# Notebook: Redesigning an Antibody Against the Helical Protein BH0976

The target was BH0976, a protein from Halalkalibacterium halodurans; the sequence used may be only one domain of it.

Target sequence: MSDYSSRINALNREIGVLNDAISVAQSRRQELAETRRQLVTGKSQLSTDKELIKKPETGEPGSIGTHASNHEGAERSMVLKGHEDLPVQVQEMIDAIDSERDRLQDRIDGHRRSISSKRNTIRHLRERQRIENARKGS

The binder was an antibody Fv, a heavy chain paired with a light chain. Residues are numbered sequentially along each chain, not by an antibody numbering scheme.

Starting antibody, heavy then light: VH: EVQLVESGGGLVQPGGSLRLSCAASGFTLSRWEIHWVRQAPGKGLEWVAVIDPGDDSTAYADSVKGRFTISADTSKNTAYLQMNSLRAEDTAVYYCARESDVVAMAFAYWGQGTLVTVSS VL: DIQMTQSPSSLSASVGDRVTITCRASQDIGSMLAWYQQKPGKAPKLLIYSASKLQSGVPSRFSGSGSGTDFTLTISSLQPEDFATYYCQQYYWEPLTFGQGTKVEIK

Backbone model:
């Protein structure tokens, strides 16, 4: 008796492993999508804060006693510099997440192609088994 | 967001023909096996046919082999079941189904079904 | 072809009961078994795949067990929305085949 059942069982176990790998990769992609959303929101807040820092305290011309000193001007300059650096760093994190999500999708696609190939092999083995069973029965 | 919508069911005489459609949205039909499963009134589920998009290979239940043809038009994102030489025992609700995102050939997505009645 | 035999064909149960449905395959199918729920006028809904794995969005009171030829679907505490017909299905190879169904009715 040809051992088609053992070969089919092995292929089905391999499909099971690939399905589990797809499930893990999909879950990781969902986690990264949530993190990405939080970073986009955070980047928007940094842009808003930067615009608030650039605008001096609102006052009519001639306001008294609130004009910036050299020390206060230097402090605002240092804060603006930090805010300019932070949005770039956040964007680099977003870009890294997008690259990782693409890599995970490529892995999922590869696993699906492997599953499809294994299913086609099972179809072939099943047909050979049917032919052998028909020959023995007649 | 994955959706399947069957259409084309109706009343037909024995020996007649009917073509069912399965319109897919939310996914690309050419990347997924599409199956037809039918259910006679008051009865259980019976698998009918499959088309594999990778090589357009097909398989059929013995009860319909030679009479039914499954096909797909990827440009319309639609699968079809051409039913010829219809018999009274082909009377059923016909569902199209797509396999799970995770497990092949377990059906996570189903259409609403379309009724085919074969009667004099 | 692989025949799938469900038991019982129907059962009556009360809300809160533990319900057990069995499915037997005519040959070893490993764990390539799914369970579906179907309500009147509706398409089947996937509950369990790979014999024991819970489909996303399905309540945890549903569980599956078994491998080889003997499989069980368990509803640990039956709820009003669980009155339906349940089908097992093998996906070891084509033709794909279903059990005849088990109707779960209110007592």
């Amino acid at each position: 008796m040809s051992d088609y059942s053992s070969r089919i069982n092995a292929l089905n176990r391999e499909i099971g492993v690939l399905n589990d790998a797809i499930s893990v990769a999909q879950s990781r992609r969902q986690e990264l999508a949530e993190t990405r959303r939080q970073l986009v929101t955070g980047k928007s807040q940094l842009s808003t804060d930067k615009e608030l820092i650039k605008k001096p305290e609102t006052g009519e011309p001639g306001s008294i006693g609130t004009h910036a000193s050299n020390h206060e001007g230097a402090e605002r300059s240092m804060v603006l510099k930090g805010h300019e650096d932070l949005p770039v760093q956040v964007q680099e994190m977003i870009d890294a997440i997008d690259s990782e999500r693409d890599r995970l999708q490529d892995r999922i696609d590869g696993h699906r192609r492997s599953i499809s190939s294994k299913r086609n092999t099972i179809r072939h083995l099943r047909e050979r088994q049917r032919i052998e069973n028909a020959r023995k029965g007649s | 967001e994955v959706q399947l919508v069957e259409s084309g069911g109706g009343l037909v005489q024995p020996g007649g023909s009917l073509r069912l459609s399965c319109a897919a949205s939310g996914f690309t039909l050419s990347r997924w096996e599409i199956h037809w499963v039918r259910q006679a009134p008051g009865k259980g589920l019976e698998w009918v046919a499959v088309i594999d998009p990778g090589d357009d290979s097909t398989a059929y239940a013995d009860s319909v082999k030679g009479r039914f043809t499954i096909s797909a038009d990827t440009s319309k994102n639609t699968a079809y079941l051409q039913m010829n030489s219809l018999r009274a025992e082909d009377t059923a609700v016909y569902y199209c189904a797509r396999e799970s995102d995770v497990v092949a050939m377990a059906f996570a997505y189903w259409g609403q079904g379309t009724l085919v009645t074969v009667s004099s | 072809d692989i025949q799938m035999t469900q038991s019982p064909s129907s059962l009556s149960a009360s809300v809160g009961d533990r319900v057990t449905i069995t499915c037997r395959a005519s040959q070893d199918i490993g764990s390539m078994l799914a369970w579906y729920q179907q309500k009147p006028g509706k398409a089947p809904k996937l509950l369990i795949y790979s014999a024991s794995k819970l489909q996303s969005g399905v309540p945890s009171r549903f569980s599956g067990s078994g491998s080889g030829t003997d499989f069980t679907l368990t509803i640990s505490s039956l709820q009003p929305e669980d009155f339906a017909t349940y089908y097992c299905q093998q996906y070891y190879w084509e033709p794909l085949t279903f059990g005849q169904g088990t109707k779960v009715e209110i007592k």

Every structure and every outcome below was computed; no assay was run.

The site lay on helices and was rich in positive charge, with target Arg112, Arg119, Arg123 and Arg126 all within reach. Between them sat polar residues such as Asn9, Asn12, Asn19, Ser23 and Gln26, and a few greasy ones, including Ile115. The starting antibody met the arginines largely with acids: heavy Glu33 and Glu99, and light Asp1 and Glu94. Each variant below was built on the best design so far and compared with it.

## 1. Heavy M105F

The first mutation was M105F, in the third CDR loop of the heavy chain. The original Met105 lay against target Arg119, a greasy side chain resting on a charged one.

The predicted affinity of the M105F variant, set against the best design so far, came out behind. Phe105 could not be placed reliably in the model, so its contacts offered no explanation. The starting antibody, with Met105, was kept.

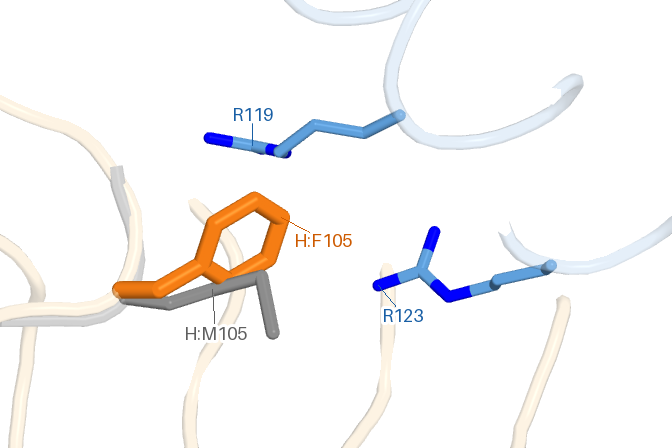
Heavy M105F near target Arg119 and Arg123, with the variant laid onto the earlier design's pose; the old side chain is gray, the new one orange and the target blue. The close-ups each come from a single predicted structure, whose polar contacts are dashed; a bond that most other predictions lack is treated as absent in the text.

## 2. Light W93D

This mutation fell in the third CDR loop of the light chain. Trp93 had rested against target Ile8 and Arg126. W93D exchanged that large aromatic for a short acid.

For the W93D variant, the predicted binding affinity improved. Asp93 formed a salt bridge with Arg126 and both touched and hydrogen-bonded Asn12. Light Asp1 lost its own salt bridge with Arg126, while the backbone of heavy Asp101 gained a hydrogen bond to Gln26. A likely reason is that a small acid suited this arginine and asparagine better than a bulky ring did. Asp93 was carried forward.

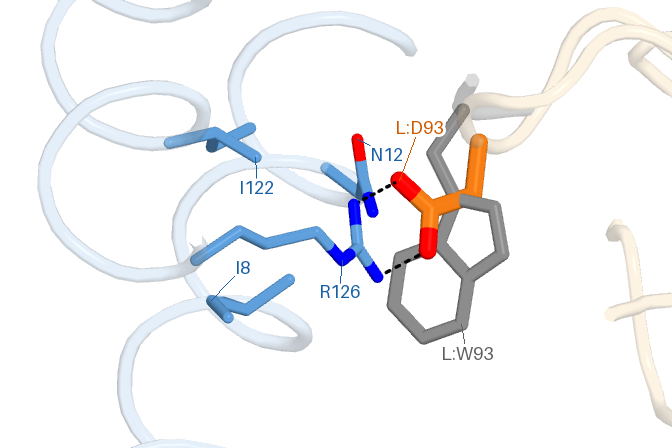
Light W93D near target Ile8, Asn12, Ile122 and Arg126, with the old binder laid onto the new pose.

## 3. Heavy R31P

Heavy Arg31, in the first CDR loop, made a salt bridge with target Asp109, one of the few acids at this site. R31P replaced it with an uncharged, rigid proline.

Following R31P, predicted binding to the target was essentially unaltered. Pro31 made no lasting contact, so the salt bridge vanished at little apparent cost. Arg31 had also sat close to target Arg112 in the starting antibody, and that repulsion may have offset much of the bridge's value. With no gain to bank, Arg31 stayed.

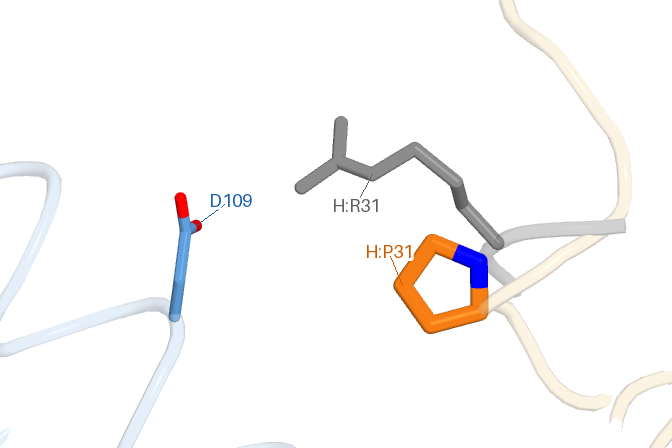
Heavy R31P near target Asp109.

## 4. Heavy M105Y

Position 105 of the heavy chain came up again, this time as M105Y. In the best design so far, which now carried light Asp93, Met105 still lay against target Arg119.

Swapping in M105Y was predicted to leave the antibody a stronger binder of the target. Tyr105 covered both Ile115 and Arg119 and added a hydrogen bond to Arg119. Light Asp93 and Glu94 also picked up contacts with that arginine. Tyrosine probably fitted because it pairs a broad ring with a polar hydroxyl, where methionine offers only a greasy chain. Tyr105 joined Asp93 in the best design so far.

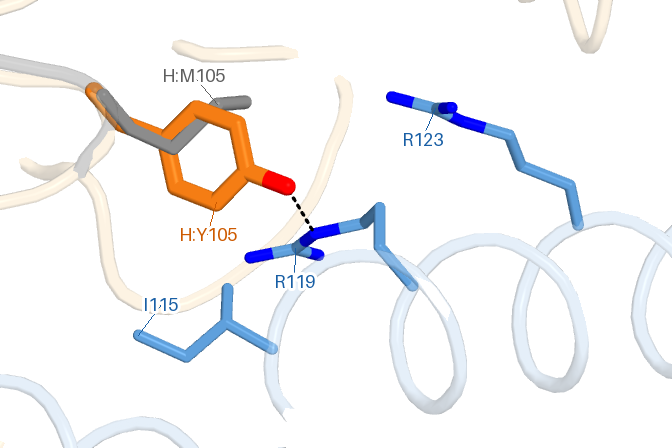
Heavy M105Y near target Ile115, Arg119 and Arg123.

## 5. Heavy T58G and heavy V102L

Two heavy-chain mutations arrived together. Thr58, in the second CDR loop, made only marginal contact with target Arg123; T58G removed its side chain. Val102, in the third, nestled against Ser23 and Gln26; V102L made it slightly larger.

Re: T58G with V102L on this antibody, the pair was predicted to bind the target more loosely. Gly58 still grazed Arg123, but Leu102 kept only Gln26. Nearby, heavy Ser57 lost its hydrogen bond to Arg123, and light Asp93 its salt bridge with Arg119. Those losses fit the weaker prediction, though the two mutations cannot be separated. Thr58 and Val102 were retained.

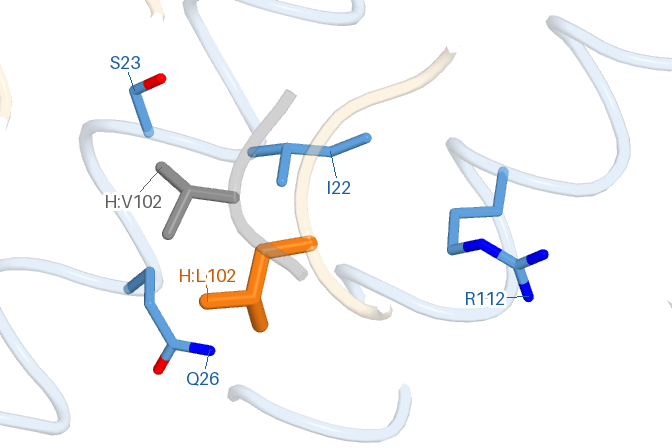
Heavy V102L near target Ile22, Ser23, Gln26 and Arg112.

## 6. Heavy A104L and light D93R

Heavy Ala104 touched target Ile115, and its backbone hydrogen-bonded Asn19. Light Asp93 held Asn12 and bridged to Arg119 and Arg126. The variant combined A104L, a larger greasy side chain, with D93R, a reversal of charge.

A104L with D93R vs. the best design so far: far weaker, by prediction. Leu104 kept the backbone bond and spread over Arg112, Ile115 and Arg119. Arg93 kept none of the aspartate's contacts and had only a hydrogen bond to Asn9. Placing a positive charge among target arginines is a plausible cause, but leucine's share is unknown. Ala104 and Asp93 stayed.

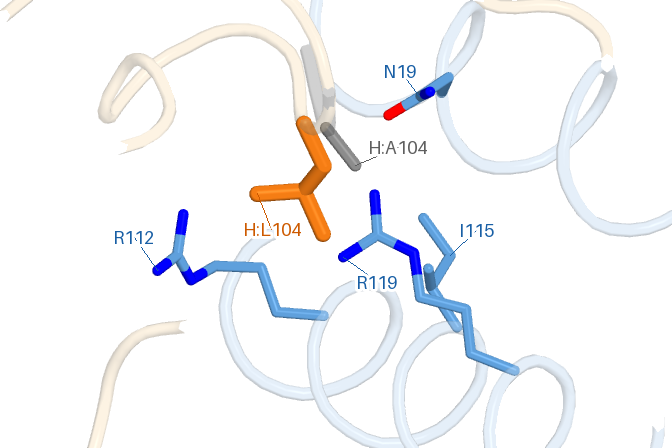
Heavy A104L near target Asn19, Arg112, Ile115 and Arg119.

## 7. Light Y91E

Light Tyr91, in the third CDR loop, only brushed target Asn19 and Arg119. Y91E put an acid in its place, near an arginine-rich surface.

The predicted affinity of the Y91E variant, set against the best design so far, came out behind. Glu91 found no stable partner on the target. Heavy Glu99 moved its salt bridge from Arg112 to Arg119, and the backbone of heavy Asp101 lost its hydrogen bond to Gln26. An acid perhaps helps only where it can actually reach an arginine. Tyr91 was kept.

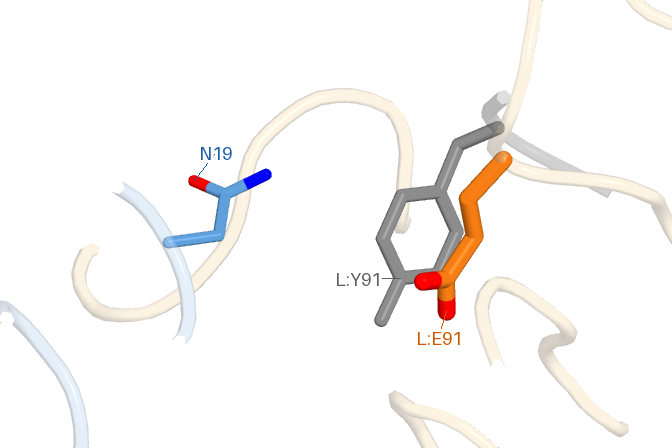
Light Y91E near target Asn19.

## 8. Heavy W32F and light D93W

Heavy Trp32, in the first CDR loop, lay against target Arg112; W32F traded it for a smaller aromatic. Alongside it, D93W returned the light chain's Asp93, with its contacts to Asn12, Arg119 and Arg126, to the original tryptophan.

For the variant carrying W32F and D93W, the predicted binding affinity declined. Phe32 still covered Arg112. Trp93 went back to Ile8 and Arg126, without the aspartate's salt bridges or its hydrogen bond to Asn12. That loss of charge pairing may explain the drop, although W32F was never tested alone. Trp32 and Asp93 remained.

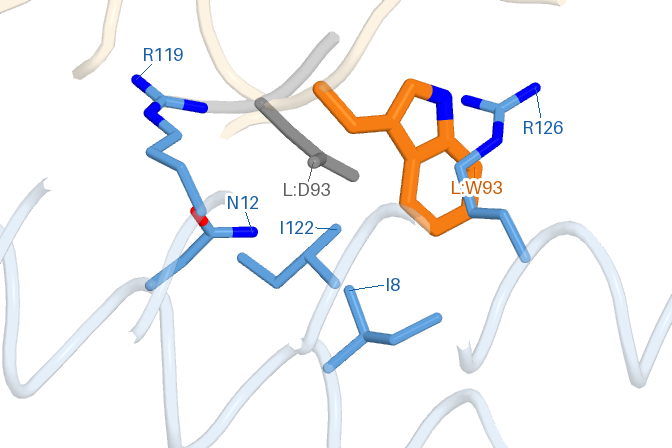
Light D93W near target Ile8, Asn12, Arg119, Ile122 and Arg126.

## 9. Heavy S57K and light Y91F

Heavy Ser57, in the second CDR loop, hydrogen-bonded target Arg123. S57K gave this position a long, positively charged side chain. The companion mutation, Y91F, removed the hydroxyl from light Tyr91, which had touched Asn19 and Arg119 only lightly.

Following S57K and Y91F, predicted binding to the target was greatly reduced. Lys57 lay against Asn120 instead, Phe91 merely grazed Arg119, and the whole antibody shifted on its target. Heavy Ala104 lost its contacts with Asn19 and Ile115. Lysine's charge was probably unwelcome near Arg123, but the pair leaves the blame shared. Ser57 and Tyr91 were kept.

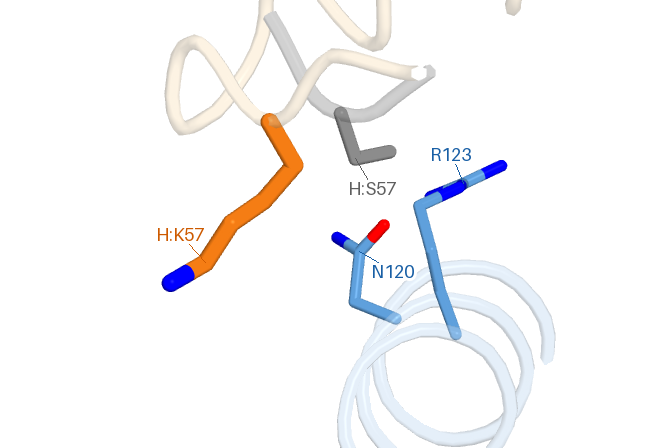
Heavy S57K near target Asn120 and Arg123.

## 10. Heavy S57Y

The same serine, still hydrogen-bonded to target Arg123, was next changed alone. S57Y kept a hydroxyl but added a large ring.

Swapping in S57Y was predicted to leave the antibody a far weaker binder of the target. The model gave no trustworthy position for Tyr57, so its contacts cannot be read. Size is the likeliest objection, since tyrosine is neutral and polar yet much larger than serine. Ser57 stayed in the best design so far.

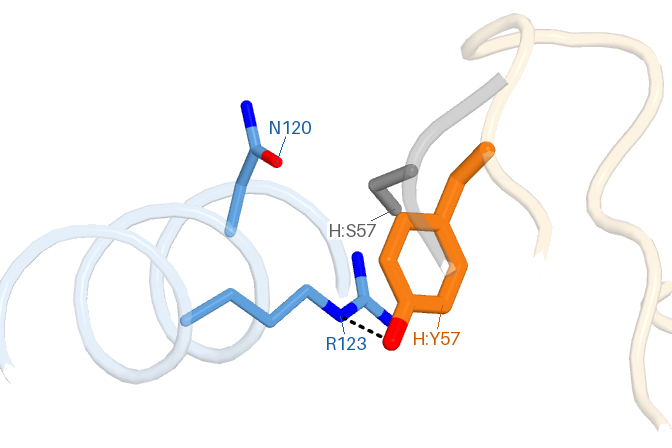
Heavy S57Y near target Asn120 and Arg123.

## 11. Heavy Y105F and light E94Y

Heavy Tyr105 covered target Ile115 and Arg119 and hydrogen-bonded the arginine; Y105F removed only its hydroxyl. Light Glu94 touched Arg119 and formed a salt bridge with Arg123; E94Y replaced that acid with a neutral aromatic.

Re: Y105F with E94Y on this antibody, the variant was predicted to bind the target far more loosely. Neither new side chain settled into a dependable position. The changes gave up a hydroxyl and a negative charge beside arginines, which may account for the fall, but not for how much each contributed. Tyr105 and Glu94 were retained.

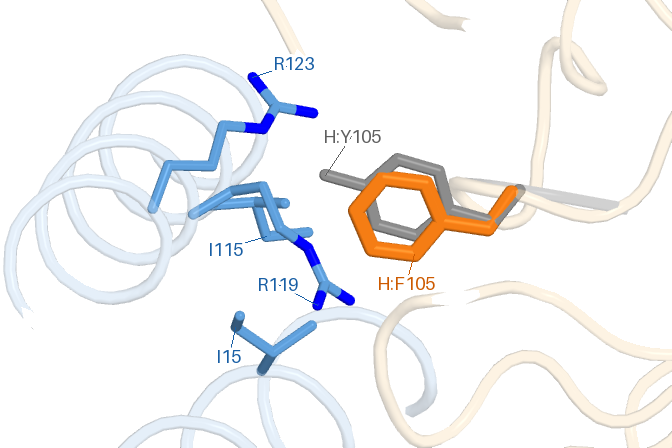
Heavy Y105F near target Ile15, Ile115, Arg119 and Arg123, with the variant laid onto the earlier design's pose.

## 12. Light Y92N

Light Tyr92, in the third CDR loop, rested against target Asn12. Y92N substituted a small polar side chain for the ring.

Y92N vs. the best design so far: far weaker, by prediction. Asn92 had no reliable placement in the model. The likely problem was the loss of the ring's broad surface, which a small amide cannot replace. Tyr92 was kept.

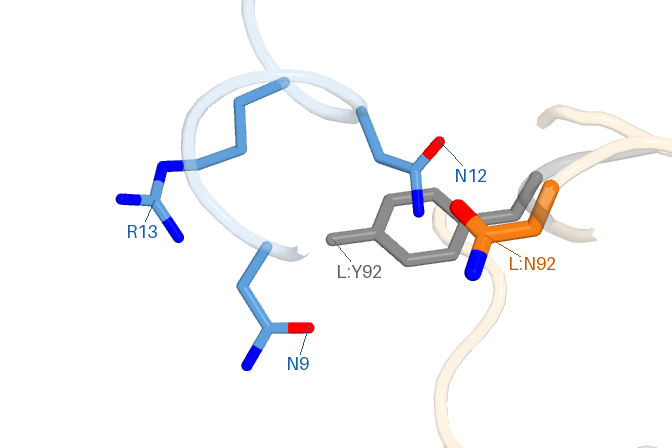
Light Y92N near target Asn9, Asn12 and Arg13.

## 13. Light Y92L

At the same position, Y92L kept a greasy side chain but not an aromatic one. Tyr92 was again the residue replaced, with its contact to target Asn12.

The predicted affinity of the Y92L variant, set against the best design so far, came out far behind. Leu92 still touched Asn12, so that contact alone does not explain the result. Elsewhere, heavy Ala104 lost Ile115 and light Glu94 lost Arg119. Greasiness without a flat ring was apparently not enough. Tyr92 stayed.

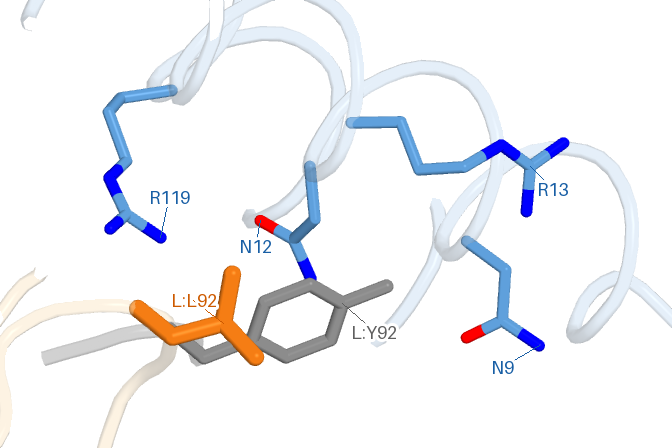
Light Y92L near target Asn9, Asn12, Arg13 and Arg119.

## 14. Light Y92F

Y92F kept the aromatic ring of light Tyr92, which lay on target Asn12, and dropped only the hydroxyl.

For the Y92F variant, the predicted binding affinity held roughly steady. Phe92 kept the contact with Asn12, although light Asp93 and Glu94 both lost contacts with Arg119. The ring, more than the hydroxyl, therefore seems to be what this position supplies. Tyr92 remained in the best design so far.

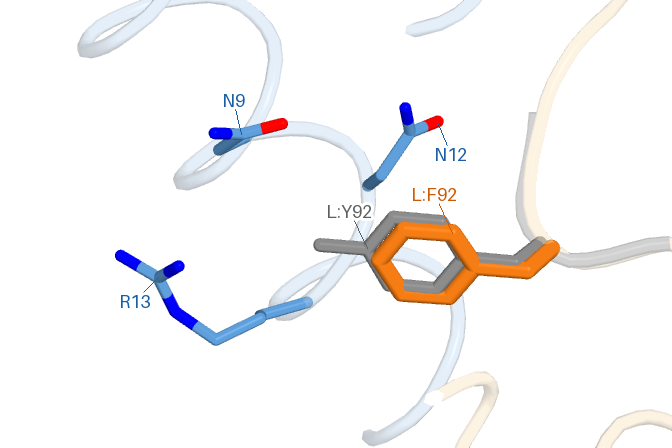
Light Y92F near target Asn9, Asn12 and Arg13.

## 15. Heavy V102F and heavy A104T

Two mutations fell in the heavy chain's third CDR loop. Val102 touched target Ser23 and Gln26; V102F offered a large ring. Ala104 touched Ile115 and hydrogen-bonded Asn19 through its backbone; A104T added a small side chain with a hydroxyl.

Following V102F and A104T, predicted binding to the target was enhanced. Phe102 reached across Gln26, Ser27 and Gln30, and its backbone hydrogen-bonded the backbone of Ser23. Thr104 kept the earlier contacts and added side-chain hydrogen bonds to Asn19 and Arg119. Greater surface at 102 and added polarity at 104 both fit the gain, but their shares are unresolved. Both mutations were carried forward.

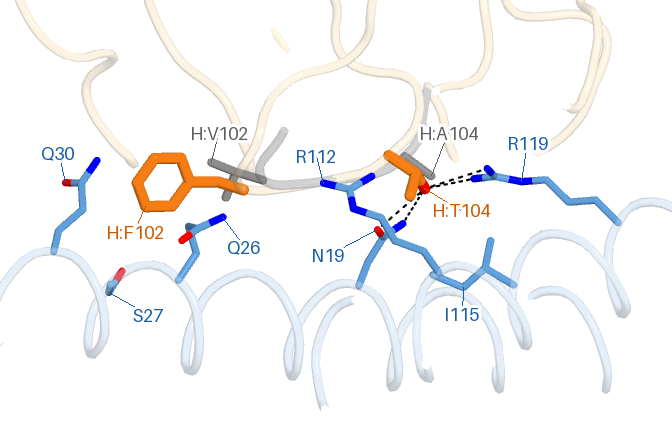
Heavy V102F and A104T near target Asn19, Gln26, Ser27, Gln30, Arg112, Ile115 and Arg119.

## The best design overall

The best design combined light W93D with heavy M105Y, V102F and A104T. It was predicted to bind far more strongly than the starting antibody, with a confidently modelled interface.

Final antibody, heavy then light: VH: EVQLVESGGGLVQPGGSLRLSCAASGFTLSRWEIHWVRQAPGKGLEWVAVIDPGDDSTAYADSVKGRFTISADTSKNTAYLQMNSLRAEDTAVYYCARESDFVTYAFAYWGQGTLVTVSS VL: DIQMTQSPSSLSASVGDRVTITCRASQDIGSMLAWYQQKPGKAPKLLIYSASKLQSGVPSRFSGSGSGTDFTLTISSLQPEDFATYYCQQYYDEPLTFGQGTKVEIK

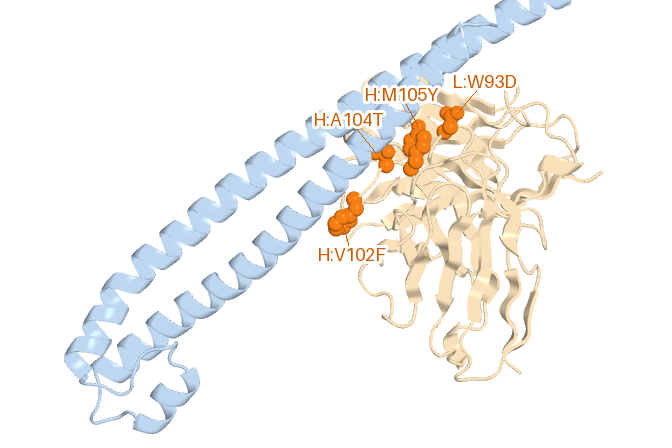
The whole final complex, with the target pale blue, the binder pale orange and the side chains that differ from the start shown as orange spheres.

## What this target wants from a binder

The predictions favor acids that reach the target's arginines. Light position 93 is the clearest case: aspartate beat tryptophan, and variants with arginine or tryptophan there fell behind, though each carried a second mutation. Light Glu94 and heavy Glu33 and Glu99 also pair with arginines, but none was tested alone. Acid is no cure-all: glutamate at light 91 lost ground.

Heavy 105 favors tyrosine, which combines a ring with a hydroxyl; methionine was weaker, and phenylalanine weaker still when tested against methionine. Light 92 needs an aromatic ring, with tyrosine and phenylalanine about equal and leucine and asparagine far worse.

Heavy 57 favors a small serine. Tyrosine there was costly, and lysine did badly in a paired variant. In the heavy chain's third loop, phenylalanine at 102 and threonine at 104 worked as a pair, so neither can claim the gain. Heavy 31 looks tolerant, since proline matched arginine.

The things to avoid are bulk at heavy 57, loss of the ring at light 92 and, more tentatively, new positive charge facing the arginines.